We began with a helical minibinder of 94 residues, set against a STAS/SEC14 domain-containing protein from unclassified Candidatus Omnitrophota. Every structure here was computed, and every verdict on binding is a prediction drawn from scoring a modelled interface, with nothing measured.

The target sequence: MTFKIIYSDLIEAFEVKTEGNIDAGDFIAMARALLQDPCFLPNSNVLFDHTSLDFNEMSLDDLQKISTFHNNNEENIGGGKSAIVVKRGLLGEWHRLWSKGKKIKTRNKVKVFENYDDAVKWILG

The starting design: SDIEDKLNFLLAAAERALEILEEKGIDDEEIKRKLEEIEKEIKELLKKGDKATKEEVDRVLWKALEVIDEAAKKYKSEEFEGVRASIVLFFIYN

Folding the sequences together gives this model.
């Protein structure tokens, strides 16, 4: 996986563009780069552009490593909005899972979108 | 709780996978049985409430990823691929 991080004054958020296949090492490297950015503060908003990202090779071991990373960095990550932009086809199944899991009280801070403009609207609120 | 949110998402994924089998007219008793067993295990863990452990969640997560990946490859199904990707995305960010 490759990634690029910028801060956008226009959308008032960090933008992270990703490409390729992701594993735990790649995710953790991306997340550390974001947290170490001089402009990143707890509660910073982030748009993750995953439209060119492939999740097919993610294993349970990868997910466990990512979970450990989140637990170790919870305070620094903070409660900002994370908008996640994905390929169109994925969003259909994502919505179906959410409608079935109506008891899920997910953090209002993470939301999935199929297009950039909707993600920006949500971030700006 | 975080554990309950993960279990509810996995339950929704197992139920959606069963729906895909029905919608596509796939008559696969082995995959159906595996999904029904996963659904039952998740419901039992949800009854435990705060007593359910991360290790128990990881076990059902592994089973769900395995059987849904099997179904996606066997039937070359974008729907099963979408369910798997949704599980991964949820667990990456939650």
């Amino acid at each position: 996986m490759t990634f690029k991080i910028i801060y956008s004054d226009l959308i008032e958020a960090f933008e992270v563009k990703t490409e390729g296949n992701i594993d735990a090492g790649d995710f953790i490297a991306m997340a550390r780069a974001l947290l170490q950015d001089p402009c990143f503060l707890p509660n910073s908003n982030v748009l993750f552009d995953h439209t060119s990202l492939d999740f097919n090779e993610m294993s349970l071991d990868d997910l466990q490593k990512i979970s450990t990373f989140h637990n170790n960095n919870e305070e620094n990550i903070g409660g900002g909005k994370s908008a996640i932009v994905v390929k169109r086809g994925l969003l259909g199944e994502w919505h179906r899972l959410w409608s079935k899991g109506k008891k899920i009280k997910t953090r209002n801070k993470v939301k999935v979108f199929e297009n950039y403009d909707d993600a920006v609207k949500w971030i700006l609120g | 709780s975080d554990i309950e949110d993960k279990l509810n998402f996995l339950l929704a994924a197992a139920e959606r996978a069963l729906e895909i089998l029905e919608e596509k007219g796939i008559d696969d008793e082995e995959i159906k049985r595996k999904l029904e067993e996963i659904e039952k295990e998740i419901k039992e863990l949800l009854k435990k409430g705060d007593k359910a452990t991360k290790e128990e969640v990881d076990r059902v997560l592994w089973k769900a990823l395995e059987v849904i990946d099997e179904a996606a490859k066997k039937y070359k199904s974008e729907e099963f691929e979408g369910v798997r990707a949704s599980i991964v995305l949820f667990f990456i960010y939650n």

The design met the target with its first, third and fourth helices. The first lay along the target's Leu97 and Lys100 and reached Ile104, while the third sat against the target's Leu60 and Gln64. The fourth ran across a largely hydrophobic surface that included the target's Phe27, Phe55 and Trp94. Each mutant was built on the best design so far, which we will call the baseline, and judged against it.

## Mutant 1: Y93L

We first looked at Y93L, in the binder's fourth helix, and its predicted effect was negative. The tyrosine had packed against the target's Phe27, Phe48, His50 and Ile84, and had made a hydrogen bond to His50. Leucine kept Ile84 and picked up Val110 but gave up the rest, and the binder's Phe90 also lost touch with the target's Trp98. A shorter side chain with no ring or hydroxyl probably could not serve a site that was both aromatic and polar. The starting design remained the baseline.

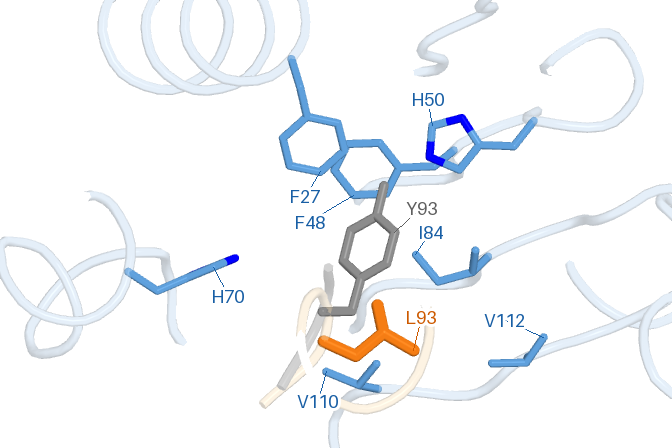
Y93L near the target's Phe27, Phe48, His50 and Ile84, with the old side chain in gray, the new one in orange and target residues in blue. Each close-up shows one of several predicted models, with close polar atoms joined by dashes; the discussion ignores those that don't recur across predictions.

## Mutant 2: A85S

The replacement A85S, in the same helix, was predicted to be advantageous. Alanine had rested against the target's Leu90, and serine did the same, so the contacts did not explain the gain. Serine adds a hydroxyl with little extra bulk, but no new hydrogen bond to the target appeared. Ser85 was carried forward into the baseline.

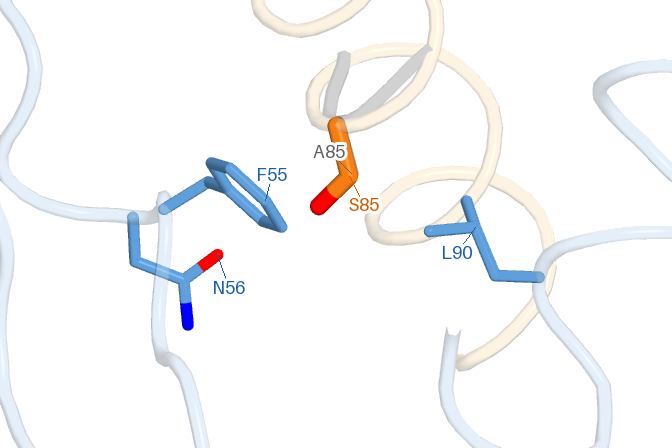
A85S beside the target's Phe55, Asn56 and Leu90.

## Mutant 3: A13Q

Moving to the first helix, A13Q was inferior by the score. The small alanine had packed against the target's Leu97, which glutamine only grazed. The binder's Phe9 lost Leu97 too, and its Asp58 let go of the target's Leu60 and Gln64, although its Trp62 gained some packing. A long polar side chain may have been a poor fit where the helix lay close to a leucine. Alanine stayed.

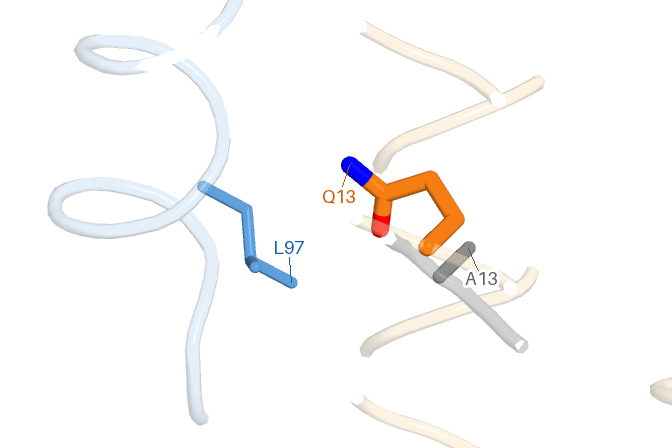
A13Q next to the target's Leu97.

## Mutant 4: F9S

For F9S, a turn earlier in that helix, the predicted effect was strongly negative. Phenylalanine had lain among the target's Trp94, Leu97, Trp98 and Ile104, whereas serine scarcely reached Leu97 and Trp98. Further along, the binder's Ala13 and Arg16 came off Leu97, and its Glu19 lost the salt bridge to the target's Lys100. We could infer that the ring filled a hydrophobic hollow and helped to seat the whole helix. The baseline kept Phe9.

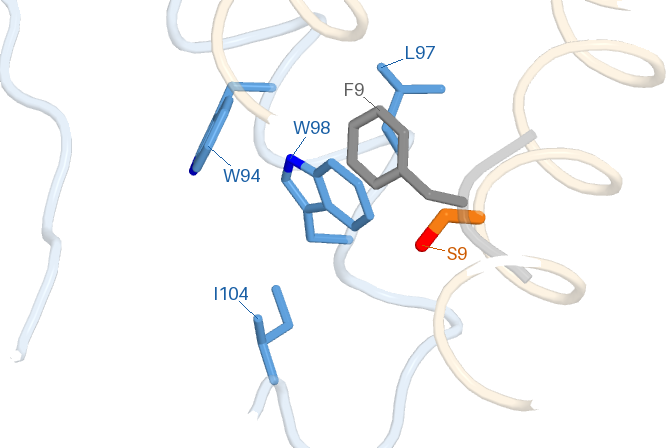
F9S among the target's Trp94, Leu97, Trp98 and Ile104.

## Mutant 5: Y93L with Ser85 present

Here Y93L came up again, now on the baseline containing Ser85, and it was predicted to be severely damaging. As before, leucine touched only the target's Ile84 and Val110, abandoning Phe27, Phe48 and the hydrogen bond to His50. This time the binder's Ala12 also left the target's Leu97, and its Asp58 left Leu60 and Gln64. Those wider losses may account for the larger drop. Both backgrounds favored tyrosine, and it was retained.

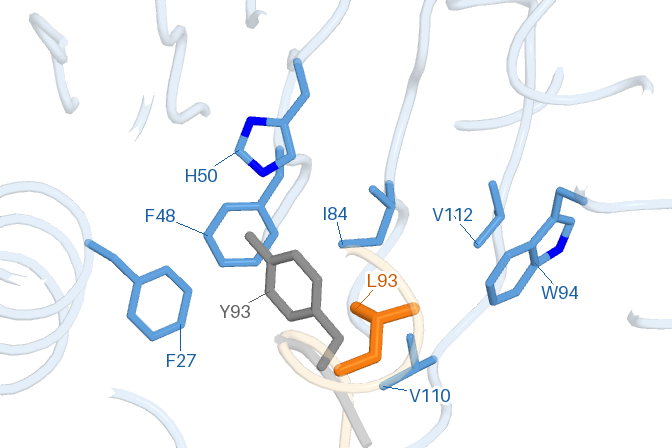
Y93L on the Ser85 background, with the target's Phe27, Phe48, His50, Ile84 and Val110.

## Mutant 6: F90L

F90L, also in the fourth helix, was far inferior by the score. The binder's phenylalanine had touched both Trp94 and Trp98 of the target, and leucine held only Trp94. The third helix changed its contacts as well: the binder's Asp58 and Leu61 left the target's Leu60, while its Trp62 and Leu65 picked up Leu63. Leucine is hydrophobic too, so the likely lesson was that spanning these tryptophans called for the reach and flat face of a ring. The replacement was dropped.

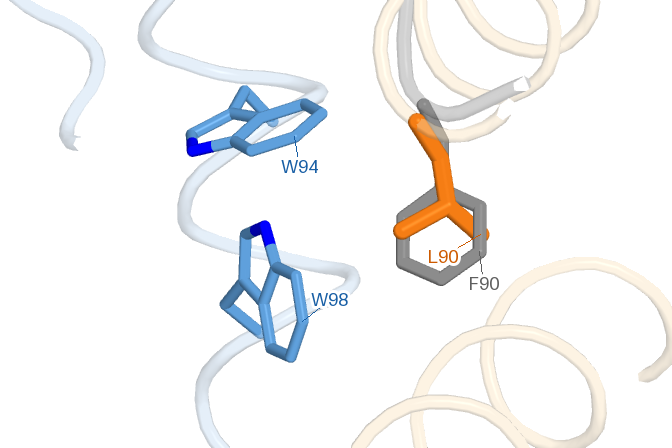
F90L against the target's Trp94 and Trp98.

## Mutant 7: L65Q

In the third helix, L65Q had a large negative predicted effect. The leucine had only brushed the target's Leu60 and Leu63, and glutamine still brushed Leu63, so direct contacts explained little. Elsewhere, the binder's Arg84 lost its hydrogen bond to the backbone of the target's Met58, and the binder's Ile92 traded Met58 for Ile66. Perhaps Leu65 supported the binder's own packing in a way that a polar amide could not. The baseline was unchanged.

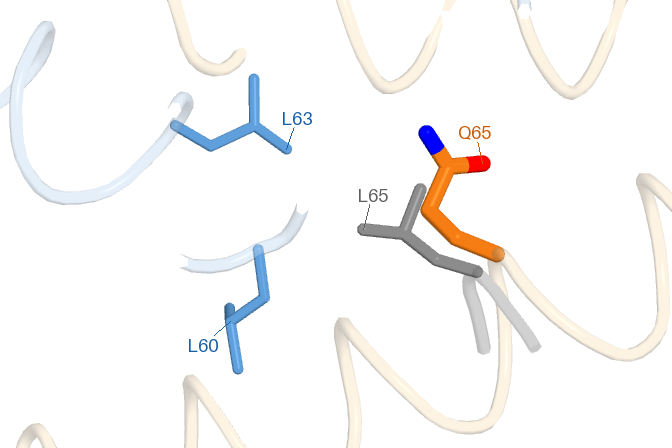
L65Q near the target's Leu60 and Leu63.

## Mutant 8: R16W

Back in the first helix, R16W was predicted to be highly damaging. Arginine had formed a salt bridge with the target's Glu93 and lain along Arg96, Leu97 and Lys100, despite the like charge on Arg96. Tryptophan made a hydrogen bond to Glu93 and packed against Glu93, Arg96 and Leu97, but the charge pairing and the Lys100 contact were gone. The binder's Ala12 and Ala13 lost contacts too. This charged edge apparently suited a flexible, positive side chain better than a rigid ring, and Arg16 stayed.

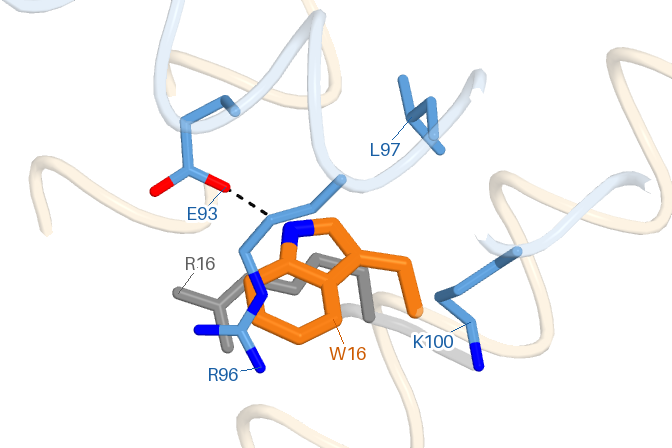
R16W beside the target's Glu93, Arg96, Leu97 and Lys100.

## Mutant 9: D58K

The charge reversal D58K, in the third helix, came out inferior by the score. Aspartate had touched the target's Leu60 and Gln64 and made a hydrogen bond to Gln64. Lysine merely lay against Gln64. The binder's Arg84 gained a hydrogen bond to the backbone of the target's Phe55, but that evidently did not compensate. A short hydrogen-bond acceptor seemed the better partner for this glutamine, and the baseline kept it.

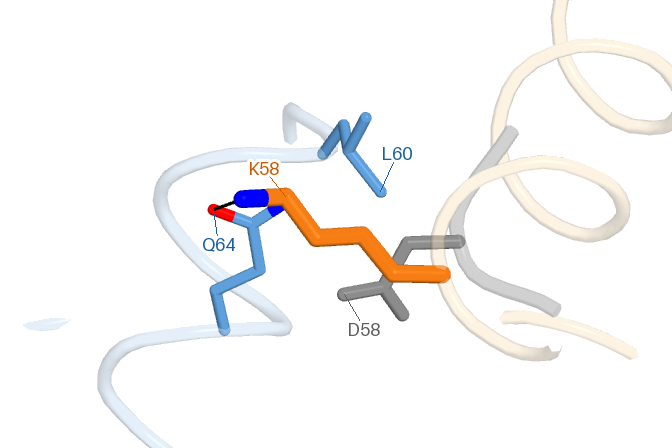
D58K with the target's Leu60 and Gln64.

## Mutant 10: F9H

With F9H, in the first helix, the predicted effect was negative. Histidine held on to the target's Leu97 and Trp98 but missed Trp94 and Ile104, which phenylalanine had reached. The binder's Ala12 and Ala13 slipped off Leu97, and its Glu19 again lost the salt bridge to the target's Lys100. The penalty was milder than with serine, as we might expect if a smaller, more polar ring partly filled the hollow. Phenylalanine remained.

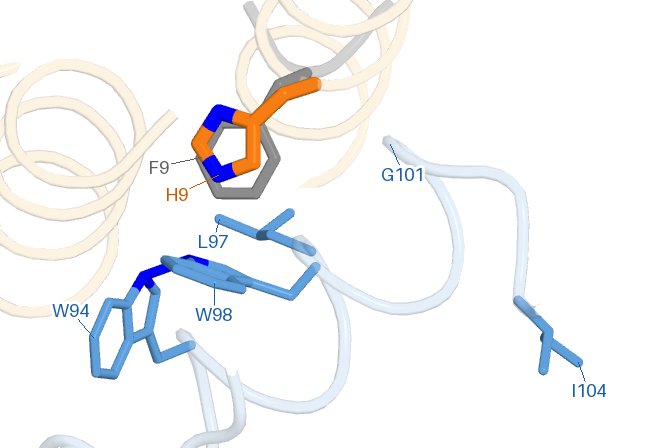
F9H with the target's Trp94, Leu97, Trp98 and Ile104.

## Mutant 11: L89Q

L89Q, in the fourth helix, was predicted to be very damaging. Leucine had nestled among the target's Phe55, Ile84, Trp94 and Val112, and glutamine retained only Phe55 and Trp94. The binder's Phe9 also lost the target's Trp94 and Ile104. Burying an amide among such nonpolar side chains is usually costly, because it gives up water without finding good partners, and that probably happened here. We continued with Leu89.

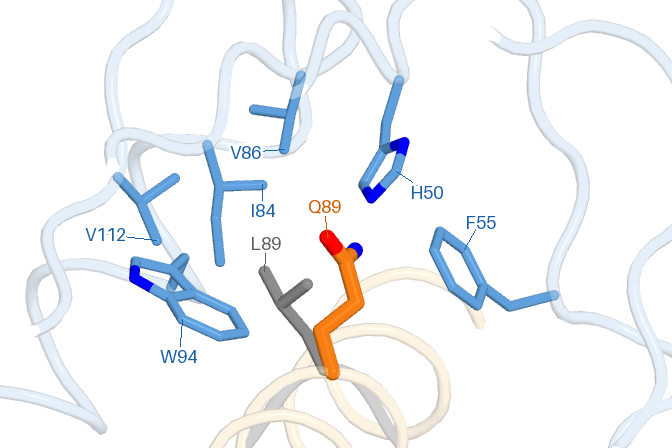
L89Q among the target's Phe55, Ile84, Trp94 and Val112.

## Mutant 12: N8E

The first-helix replacement N8E was predicted to be tolerated, scoring about level with the baseline. Asparagine and glutamate each leaned on the target's Ile104, and the new charge formed no salt bridge. The binder's Val83 lost the target's Leu97 with no evident cost. This position seemed to accept either polar side chain, but without a gain the baseline kept Asn8.

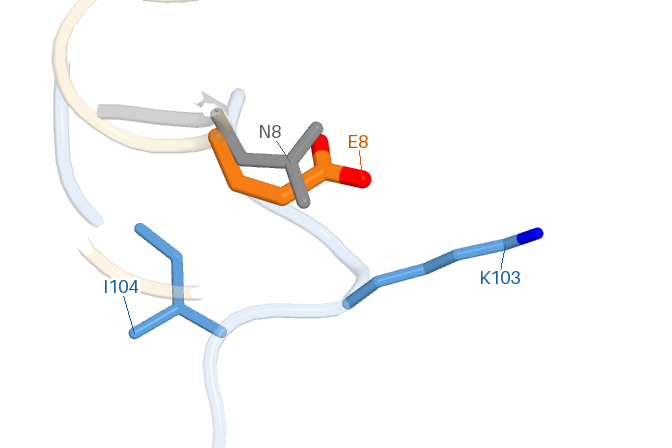
N8E near the target's Lys103 and Ile104.

## Mutant 13: F9W and L61V

F9W in the first helix and L61V in the third were made together, and the pair was inferior by the score. Tryptophan preserved the phenylalanine's packing with the target's Trp94, Leu97, Trp98 and Ile104. Valine had no lasting contact with the target, where leucine had touched Leu60 and Leu63, and the binder's Asp58 lost its hydrogen bond to the target's Gln64. The shorter valine was a plausible cause, but the larger ring could also have fitted less well. Neither was tested alone, and neither was kept.

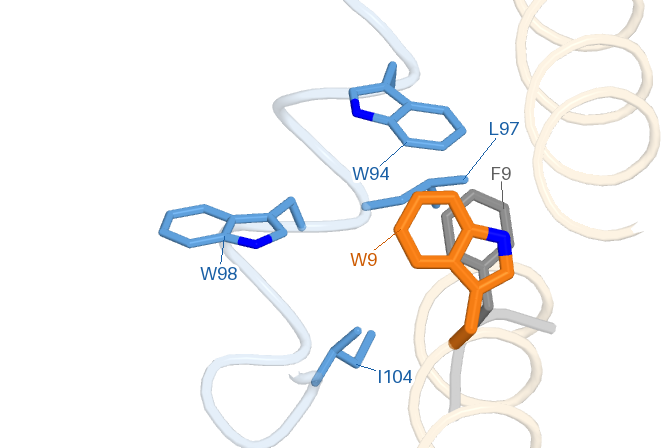
F9W, one of the paired replacements, with the target's Trp94, Leu97, Trp98 and Ile104.

## Mutant 14: D5W

Near the start of the first helix, D5W had a negative predicted effect. Aspartate had touched only the target's Ile104, and tryptophan added Trp98 and Arg107. However, the binder's Phe9 lost Ile104, and its Asp58 lost the target's Leu60 and Gln64. The bulky ring may have crowded Phe9, and it also removed a negative charge from a basic stretch of the target. Asp5 stayed in the baseline.

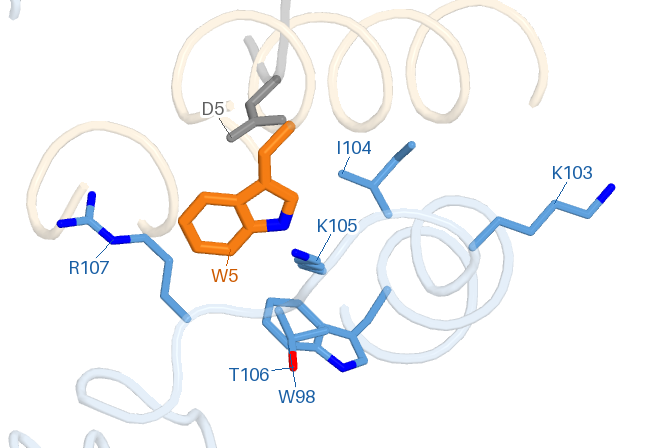
D5W with the target's Trp98, Ile104 and Arg107.

## Mutant 15: I68M

For I68M, in the third helix, the predicted effect was strongly positive. Neither isoleucine nor methionine made a stable contact with the target. The differences appeared in the fourth helix, where the binder's Glu81 gained packing and a hydrogen bond with the target's Asn56, and its Val83 moved from the target's Leu97 to Glu93. The flexible, unbranched methionine may have let the binder's helices settle differently, though the contacts could not establish that. Met68 joined Ser85 in the baseline.

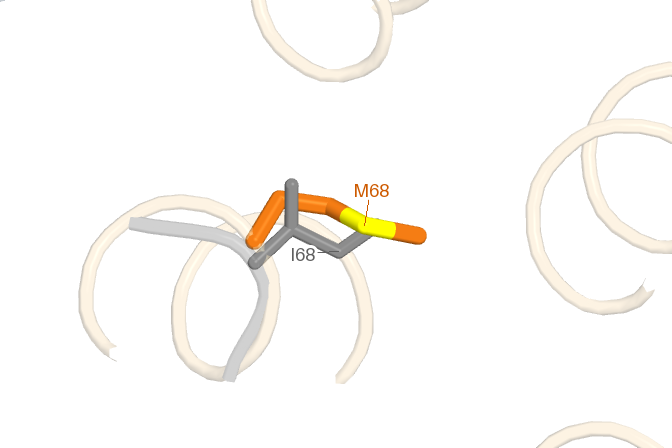
I68M, with no target residue near enough to be drawn.

## Mutant 16: A72R and N94I

The combination of A72R, in the third helix, and N94I, at the binder's C-terminus, was superior by the score. Alanine had made no steady contact, while arginine reached the target's Asn56. The terminal asparagine had just skimmed the target's Arg107, whereas isoleucine packed against the target's Trp94, Trp98 and Val110, a good chemical match for a nonpolar side chain. The binder's Asp5 also gained a salt bridge to Arg107, although its Leu89 lost the target's Val112 and its Ile92 lost Phe55. Since the replacements came together, neither could take the credit alone. Both were carried forward.

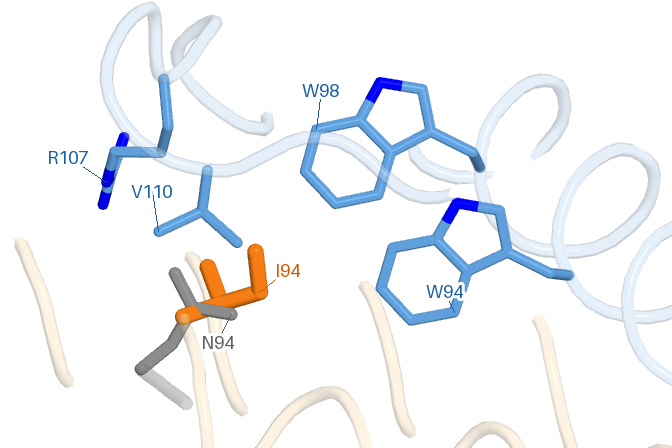
N94I, one of the paired replacements, with the target's Trp94, Trp98, Arg107 and Val110.

## The resulting design

That last mutant was the best overall, carrying I68M, A72R, A85S and N94I. It was far superior to the starting design by the score, and its interface was predicted with confidence.

The final design: SDIEDKLNFLLAAAERALEILEEKGIDDEEIKRKLEEIEKEIKELLKKGDKATKEEVDRVLWKALEVMDEARKKYKSEEFEGVRSSIVLFFIYI

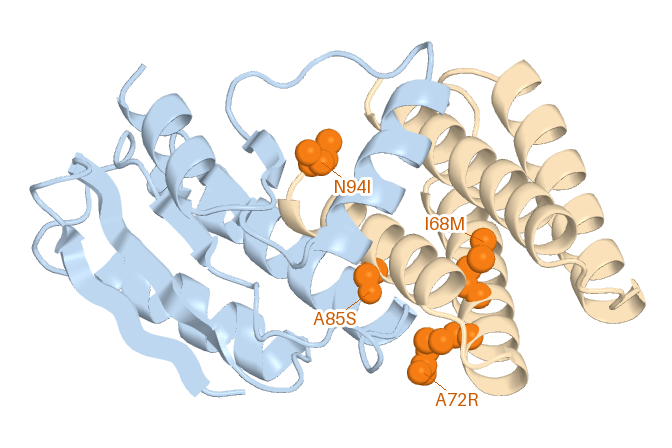
The whole final complex, with the target in pale blue, the binder in pale orange and the side chains that differ from the start as orange spheres.

So what did this target want from a binder? The predictions favored a hydrophobic center, with phenylalanines at binder positions 9 and 90 against the target's Trp94 and Trp98, and leucine at binder position 89 against the target's Phe55 and Trp94. They favored tyrosine at binder position 93, whose ring met the target's Phe27 and Phe48 while it made a hydrogen bond to His50. Around that center they preferred the binder's Arg16 opposite the target's Glu93, its Asp58 opposite Gln64, and its small Ala13 against Leu97.

The predictions also favored the binder's Leu65, Met68 and Ser85, for reasons the direct contacts left open, and its Arg72 and Ile94 as a pair. They argued against smaller or more polar side chains in the hydrophobic center, against reversing the charge at binder position 58, and against tryptophan in place of the binder's Asp5 or Arg16, even where the ring found new contacts.